# Fitting a nanobody to a cyanobacterial YqgF/RNase H-like protein

The chemical problem at this site is that greasy and charged side chains sit side by side. The target, a YqgF/RNase H-like domain-containing protein from Cyanobacteriota, presents strands, a helix and loops in which phenylalanine, valine, isoleucine and proline mix with glutamate, lysine and arginine. A binder has to cover the nonpolar surface while leaving each charge either a partner or access to water.

Target sequence: MPVLLGFDPGRDKCGVVLRSARGEWLFQEVVPAAAALEIIYNLYQQYQPDVLVMGDQTTHRQWRQQLQQRLPGVNLVTVDERYSTLEAQNKYWKLYPAQGWRRLLPPGLRPLPRPVDDVAAMILVERYCQQHSPA

Starting nanobody: EVQLVESGGGVVQPGGSLRLSCAASGSISSIDSWYWYRQAAGIERELIATIFSRNSTLYVDSVKGRFTISRDNSENTMYLQMNSLRAEDTGLYYCAALIDERPPLYYYWGQGTLVTVSS

Backbone model:
């Protein structure tokens, strides 16, 4: 199974995740956009990911160029990221169920306690895996 | 008005040690991650070490094994222990942090502290 690096780029903050060949999440962070490229480079040196999975939205060309320059020969694959932010919000609450007073709030008023760009990056990796696992 | 202030820089002989500190002040809800950068004369600022909220760390190869990043969340302070210093470690050392003042989360920079390694 491939080692997968998931990257959800953003203007100010990015999600960066790493999934092992066994399906374990070895790295999962929200990072500043200014540090993202160097963090990804260091993850490549440490873990040698087989694929870099990125969303296919408007800014991906600029990020692709920077990534290819910093990591010559990188196997960069884009996946459909439509609705990944909404899906990330739902997945966040499945991973970290609401507790206490938040359980009393109506749907849609339950505020996220932090950015979820890292969870969005996980969703991109999962979409990649779905494309390569027809069952 | 969050501010980051570095301290601990100075002049040291090759093979010596220094400990840098970075203290955050102002209206802070939480600090997510901390970063050390350095900049030698005529070179772009480079990220050298990172520590995240769960205390995982990343280092560039040139400092791995010699430098140790750590954090004290109760004091809103990050440290860089620099051992076995070399001439190429000379430069301005900047801290940076991803801080939740009140959403949104912002990236803040210090002003830098000078480290000189010379015989």
């Amino acid at each position: 199974m491939p080692v997968l690096l998931g990257f959800d780029p953003g203007r100010d903050k990015c999600g960066v995740v790493l999934r092992s060949a066994r399906g374990e999440w070895l790295f999962q962070e929200v990072v500043p956009a200014a540090a993202a490229l160097e963090i990804i480079y260091n993850l490549y040196q440490q873990y040698q990911p087989d694929v870099l999975v990125m969303g296919d939205q408007t800014t991906h060309r600029q990020w692709r160029q920077q990534l290819q320059q910093r990591l010559p020969g990188v196997n960069l694959v884009t996946v459909d990221e439509r609705y990944s932010t909404l899906e990330a919000q739902n997945k966040y609450w499945k991973l970290y169920p609401a507790q206490g007073w938040r359980r009393l709030l109506p749907p849609g008023l339950r505020p996220l306690p932090r950015p979820v760009d890292d969870v969005a990056a996980m969703i991109l990796v999962e979409r990649y895996c779905q494309q390569h696992s027809p069952a | 008005e969050v501010q980051l202030v570095e301290s601990g820089g100075g002049v040291v002989q090759p093979g010596g040690s220094l400990r840098l500190s970075c203290a955050a002040s102002g209206s802070i809800s939480s600090i997510d991650s901390w970063y050390w950068y350095r900049q030698a004369a005529g070179i772009e600022r480079e990220l050298i070490a990172t520590i995240f909220s769960r205390n995982s760390t990343l280092y560039v190869d040139s400092v791995k094994g010699r430098f140790t990043i750590s954090r004290d969340n109760s004091e809103n302070t990050m440290y860089l222990q620099m051992n076995s210093l070399r001439a190429e470690d000379t430069g301005l050392y900047y801290c940076a942090a991803l801080i939740d003042e009140r959403p949104p989360l912002y990236y803040y920079w210090g002003q830098g502290t000078l480290v000189t390694v010379s015989s």

Every structure here is predicted, and every outcome is inferred from those models rather than measured. Residues are numbered sequentially along each chain, without an antibody numbering scheme. Each design is made from, and compared with, the current lead, which is initially the starting nanobody.

## CDR2 and CDR3 across the strands and helix

With L58M in the binder's CDR2, the modelled interface improves. The leucine rests against target F27 and I39, while methionine gives up F27, keeps I39 and reaches N42 and L43. Its longer, flexible chain may follow the helix better. Nearby, binder S53 gains a hydrogen bond to target E29 and binder F52 leaves target V31, so the benefit may be partly indirect. This design becomes the current lead.

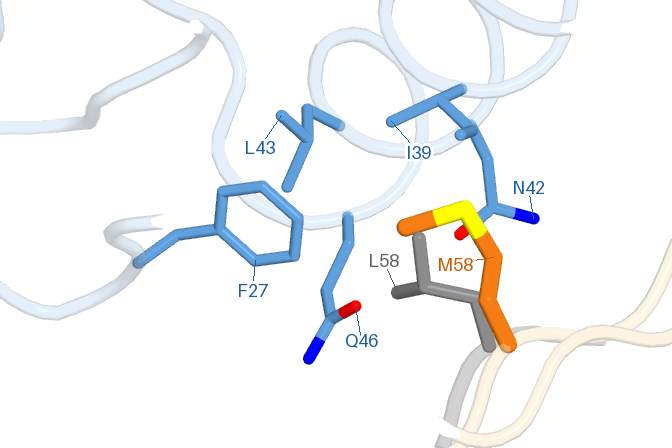
L58M with target F27, I39, N42 and L43, showing the old side chain in gray, the new one in orange and target residues in blue. Each close-up shows one of several predicted models, with close polar atoms joined by dashes; the discussion ignores those that don't recur across predictions.

P104G in CDR3 also improves the modelled interface and is carried forward. Neither residue has a lasting contact with the target, but the neighbouring binder L105 now reaches target V30. Replacing a rigid proline with glycine plausibly lets the loop settle closer.

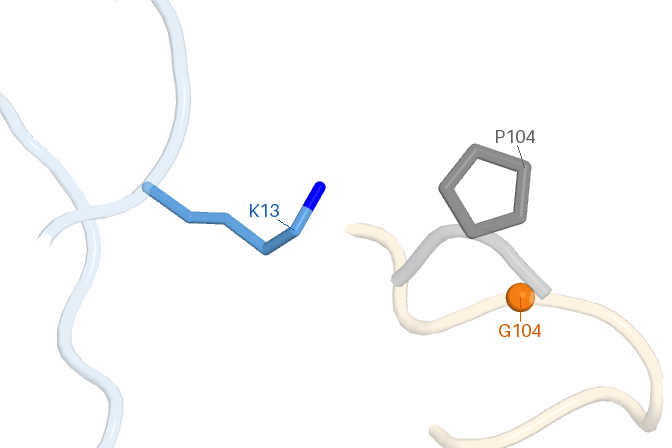
P104G, with target K13.

F52L in CDR2 makes the modelled interface deteriorate sharply. In the current lead, the phenylalanine spans target F27, E29 and I39, and leucine drops I39. Binder M58 picks up target F27, while binder L105 loses target V30. Leucine seems too short to bridge strand and helix, and F52 stays.

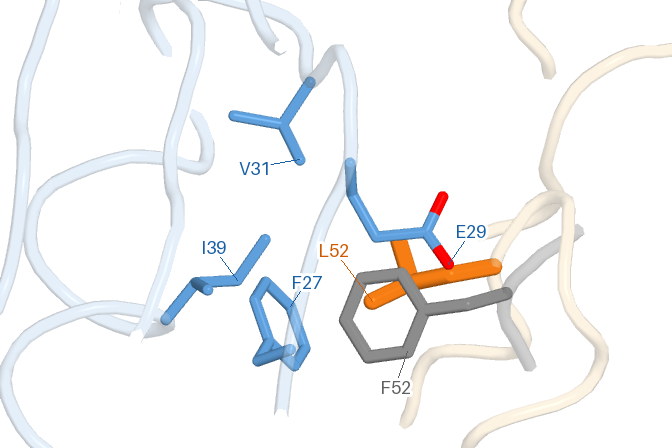
F52L among target F27, E29, V31 and I39.

Y59L, also in CDR2, leaves the modelled interface about the same and is not kept. Both side chains only graze target N42, which suggests that little depends on the ring.

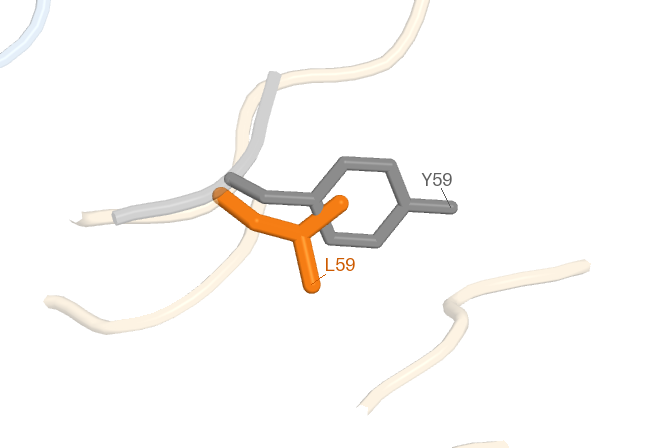
Y59L, with no target residue near enough to draw.

## The target's loops and polar strand residues

When S30R in CDR1 and D100L in CDR3 are made together, the modelled interface improves greatly. The aspartate only brushes target P113, whereas leucine lies against target R114, perhaps using the nonpolar stem of that side chain. Binder L47 also gains target A35.

Binder S30 has no regular contact, and its replacement puts a positive charge near target R114, which would ordinarily be unfavorable. This design alone cannot divide the credit between the changes. Both enter the current lead.

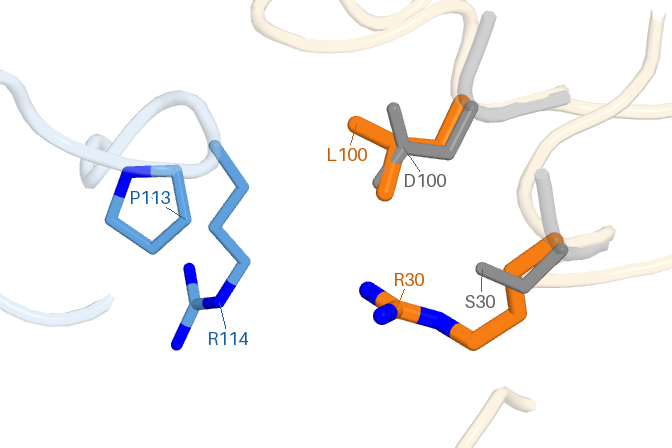
D100L and S30R, with target P113 and R114.

The modelled interface deteriorates with R54Y in CDR2. The arginine lies along target Q28, hydrogen bonds to its backbone and to target Y96, and forms a salt bridge with target E29, which it also holds through its own backbone. Tyrosine keeps none of this, and the bond from binder S53 to E29 goes too, although binder M58 gains target F27. The polar network apparently outweighs the cost of sitting near the positive target R114, and R54 is retained.

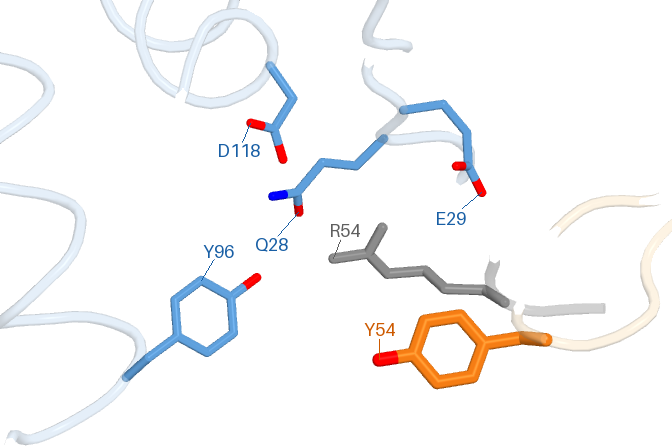
R54Y near target Q28, E29, Y96 and D118.

## Around target P32

Y107M in CDR3 makes no appreciable difference to the modelled interface and is set aside. Methionine meets target P32 just as tyrosine does, so this contact does not appear to need an aromatic ring.

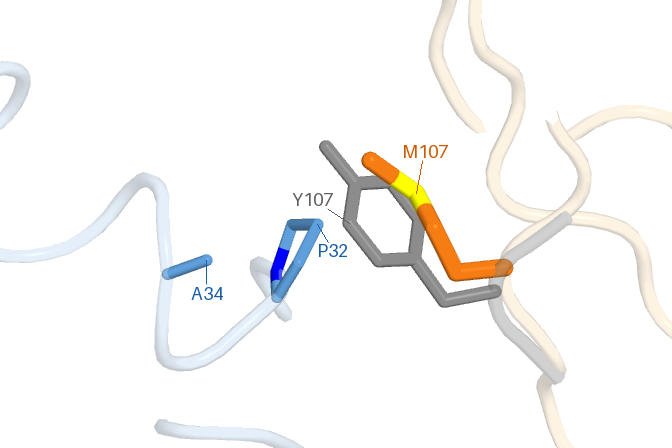
Y107M beside target P32 and A34.

With Y35M in CDR1, the modelled interface deteriorates badly. Tyrosine covers target P32 and A35, while methionine holds only P32. The broad ring probably fills the junction of strand and helix in a way that a slim chain cannot, so Y35 stays. The same substitution against the same proline can thus fare very differently from different binder positions.

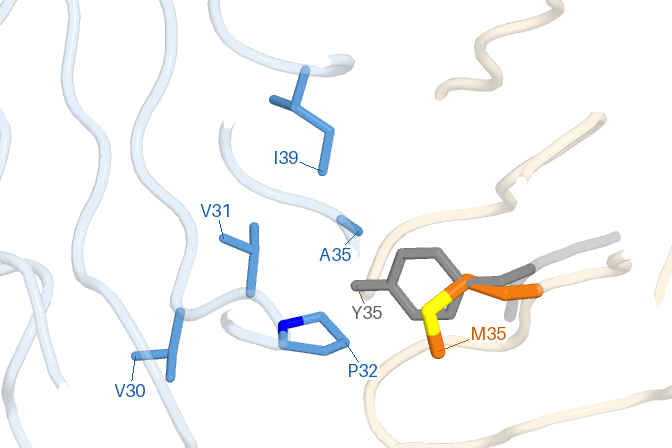
Y35M with target V30, V31, P32, A35 and I39.

## The loop contacts and the central strand

Reverting CDR3 with L100D causes a large deterioration in the modelled interface. Contact with target R114 gives way to a glancing touch on P113, binder L98 loses target V30, and binder R30 is no longer close to R114. Because R30 remains in the sequence, this design isolates the value of L100, which is kept. Aspartate might look like the natural partner for arginine, but no salt bridge appears.

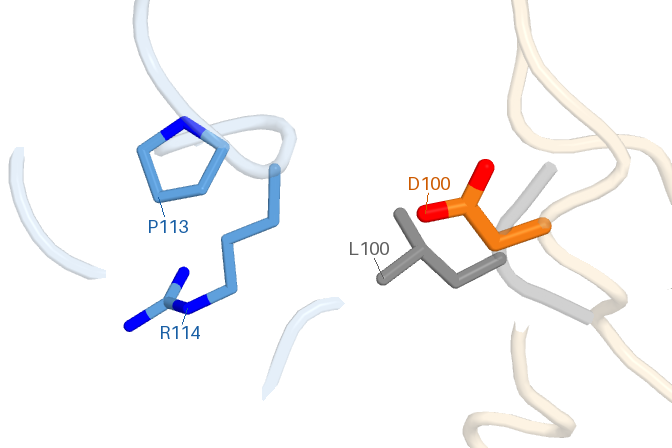
L100D beside target P113 and R114.

F52P in CDR2 makes the modelled interface deteriorate severely and is dropped. The nanobody can no longer be placed reliably, so there are no new contacts to interpret. Proline removes the ring that spans target F27, E29 and I39, and it may also distort the binder's backbone.

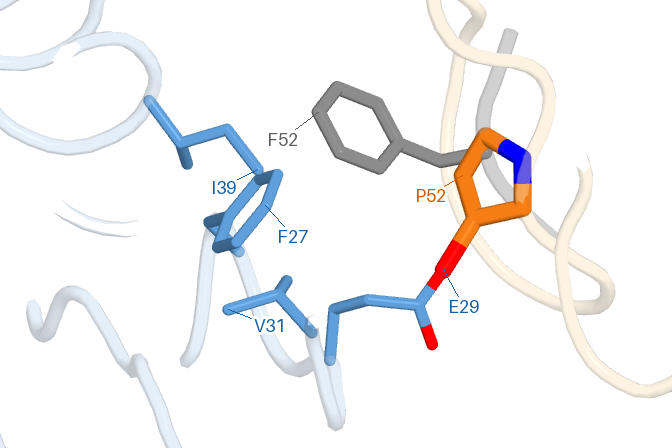
F52P with target F27, E29, V31 and I39.

After L105S in CDR3, the modelled interface holds roughly level. Leucine touches target K13, V30 and P115, and serine lets go of them all. However, binder L100 takes over V30 and P115, binder Y106 takes K13, and binder R30 is no longer near target R114. This rearrangement may offset the loss. The current lead keeps L105.

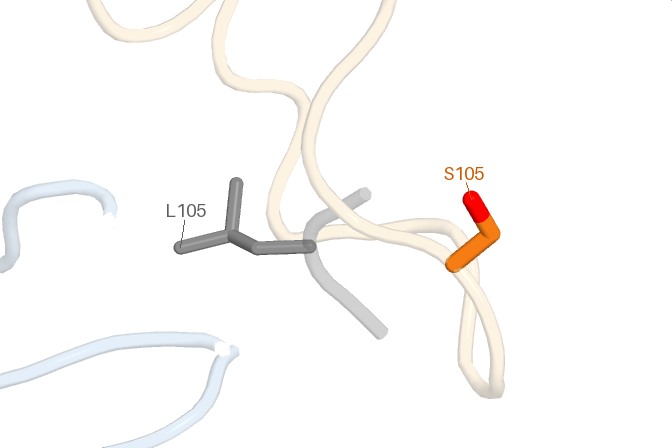
L105S, with the old binder laid onto the new pose and no target residue near enough to draw.

The modelled interface deteriorates steeply with R54W in CDR2, which is rejected. The prediction gives no trustworthy placement for this design. Like tyrosine, tryptophan lacks the charge to pair with target E29, and its rigid ring is unlikely to reproduce arginine's hydrogen bonds to target Q28 and Y96.

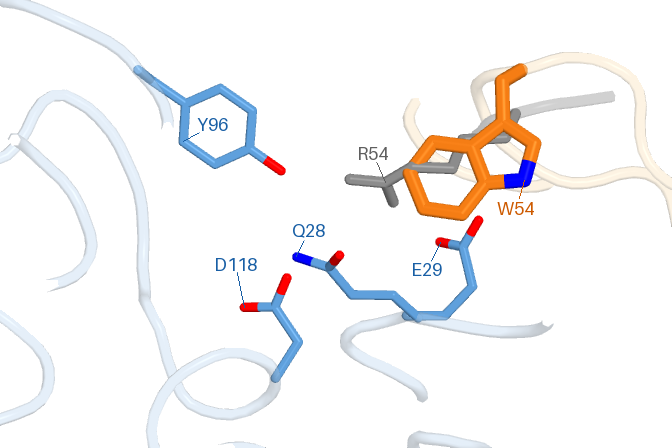
R54W near target Q28, E29, Y96 and D118.

With F52M, the modelled interface deteriorates, though less than with leucine or proline. Methionine keeps target F27 and E29 but misses I39, again suggesting that the ring's reach to the helix matters. These contacts do not explain why it fares better than leucine. Phenylalanine remains.

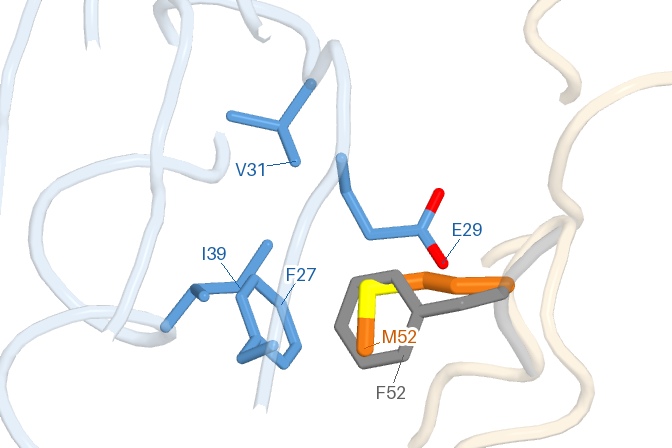
F52M among target F27, E29, V31 and I39.

## CDR3 and CDR1 near the target's prolines

Y107W in CDR3 leaves the modelled interface essentially unchanged and is not adopted. Tryptophan keeps the contact with target P32, while binder L47 loses target A35. Since tyrosine, methionine and tryptophan fare alike, extra bulk seems to buy nothing here.

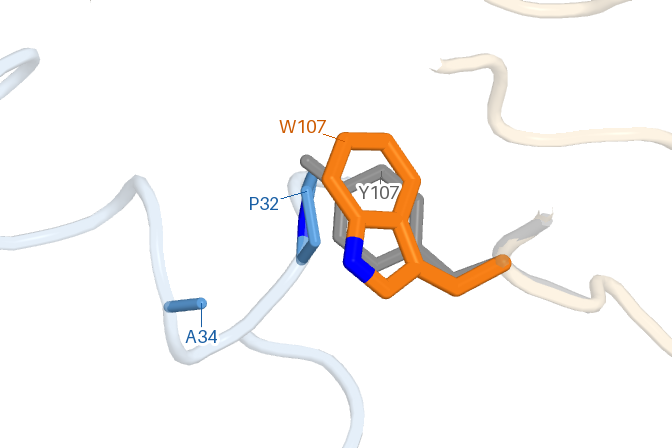
Y107W beside target P32 and A34.

Trimming CDR3 with L100A makes the modelled interface deteriorate. Alanine does not reach target R114 or find another partner, and the separation of binder R30 from R114 does not rescue it. Lost packing could account for both alanine and aspartate, with the cost of partly burying a charge perhaps adding to aspartate's larger penalty. L100 stays.

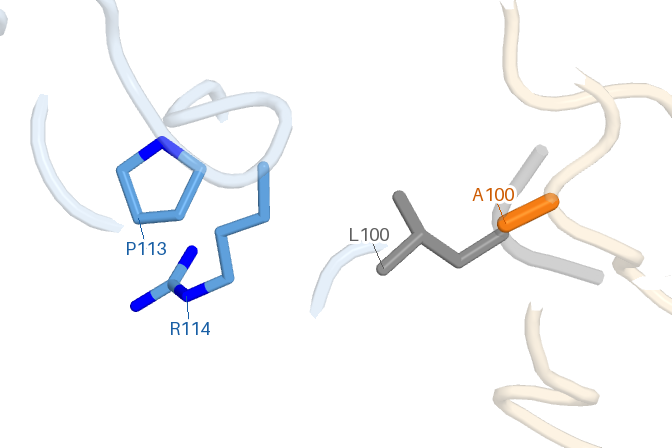
L100A beside target P113 and R114.

Y35R in CDR1 brings a major deterioration of the modelled interface and is discarded. No dependable arrangement of the complex emerges. A likely reason is that arginine, like methionine, lacks the ring that covers target P32 and A35, and it also brings a charge to a nonpolar patch.

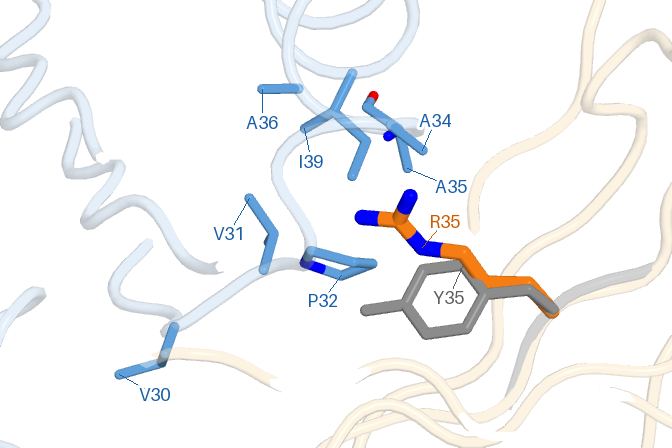
Y35R laid onto the earlier design's pose, with target residues including V31, P32, A35 and I39.

The modelled interface neither improves nor deteriorates noticeably with L98M in CDR3. Leucine touches target V30 and V31, whereas methionine touches K13, V31 and P32. Meanwhile, binder L47 loses target A35 and binder L105 loses target K13. Gains and losses appear to cancel, and the change is not kept.

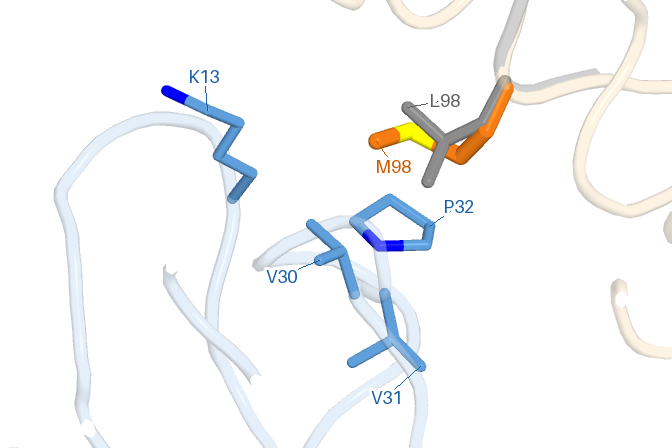
L98M with target K13, V30, V31 and P32.

## The whole interface

The best design overall carries S30R, L58M, D100L and P104G. Its modelled interface is greatly improved over that of the starting nanobody and is predicted with confidence.

Final sequence: EVQLVESGGGVVQPGGSLRLSCAASGSISRIDSWYWYRQAAGIERELIATIFSRNSTMYVDSVKGRFTISRDNSENTMYLQMNSLRAEDTGLYYCAALILERPGLYYYWGQGTLVTVSS

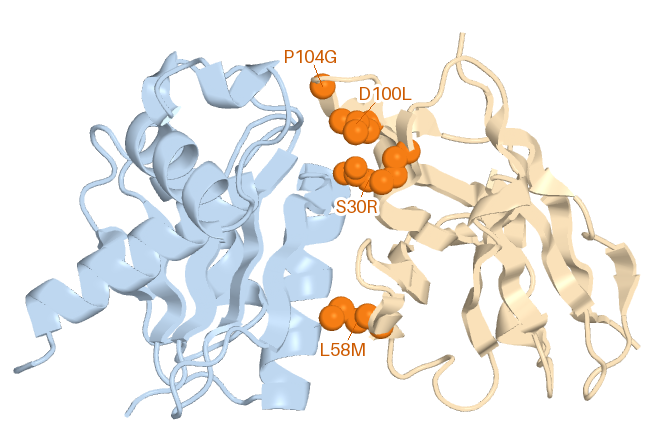
The final complex, with the target in pale blue, the binder in pale orange and side chains that differ from the start as orange spheres.

The predictions favor a binder built around aromatic packing and a polar anchor. Binder Y35 covers target P32 and A35, and binder F52 bridges target F27 and E29 to I39. Binder R54 supplies the positive charge and hydrogen bonds for target Q28, E29 and Y96, supported by binder S53. Every replacement tried for Y35, F52 or R54 weakens the modelled interface.

Around that core, the models prefer leucine at binder position 100 against target R114, methionine at 58 along the helix, and glycine over proline at 104. R30 is present, but its own contribution is unresolved. Binder positions 59, 98, 105 and 107 tolerate the substitutions tried, without a predicted gain.

The predictions argue against removing the rings at binder positions 35 and 52, exchanging the arginine at 54 for an aromatic residue, and putting a very small or acidic side chain at 100. Where the target is charged, they favor a choice that follows the local geometry: a salt bridge for target E29, but nonpolar contact for target R114.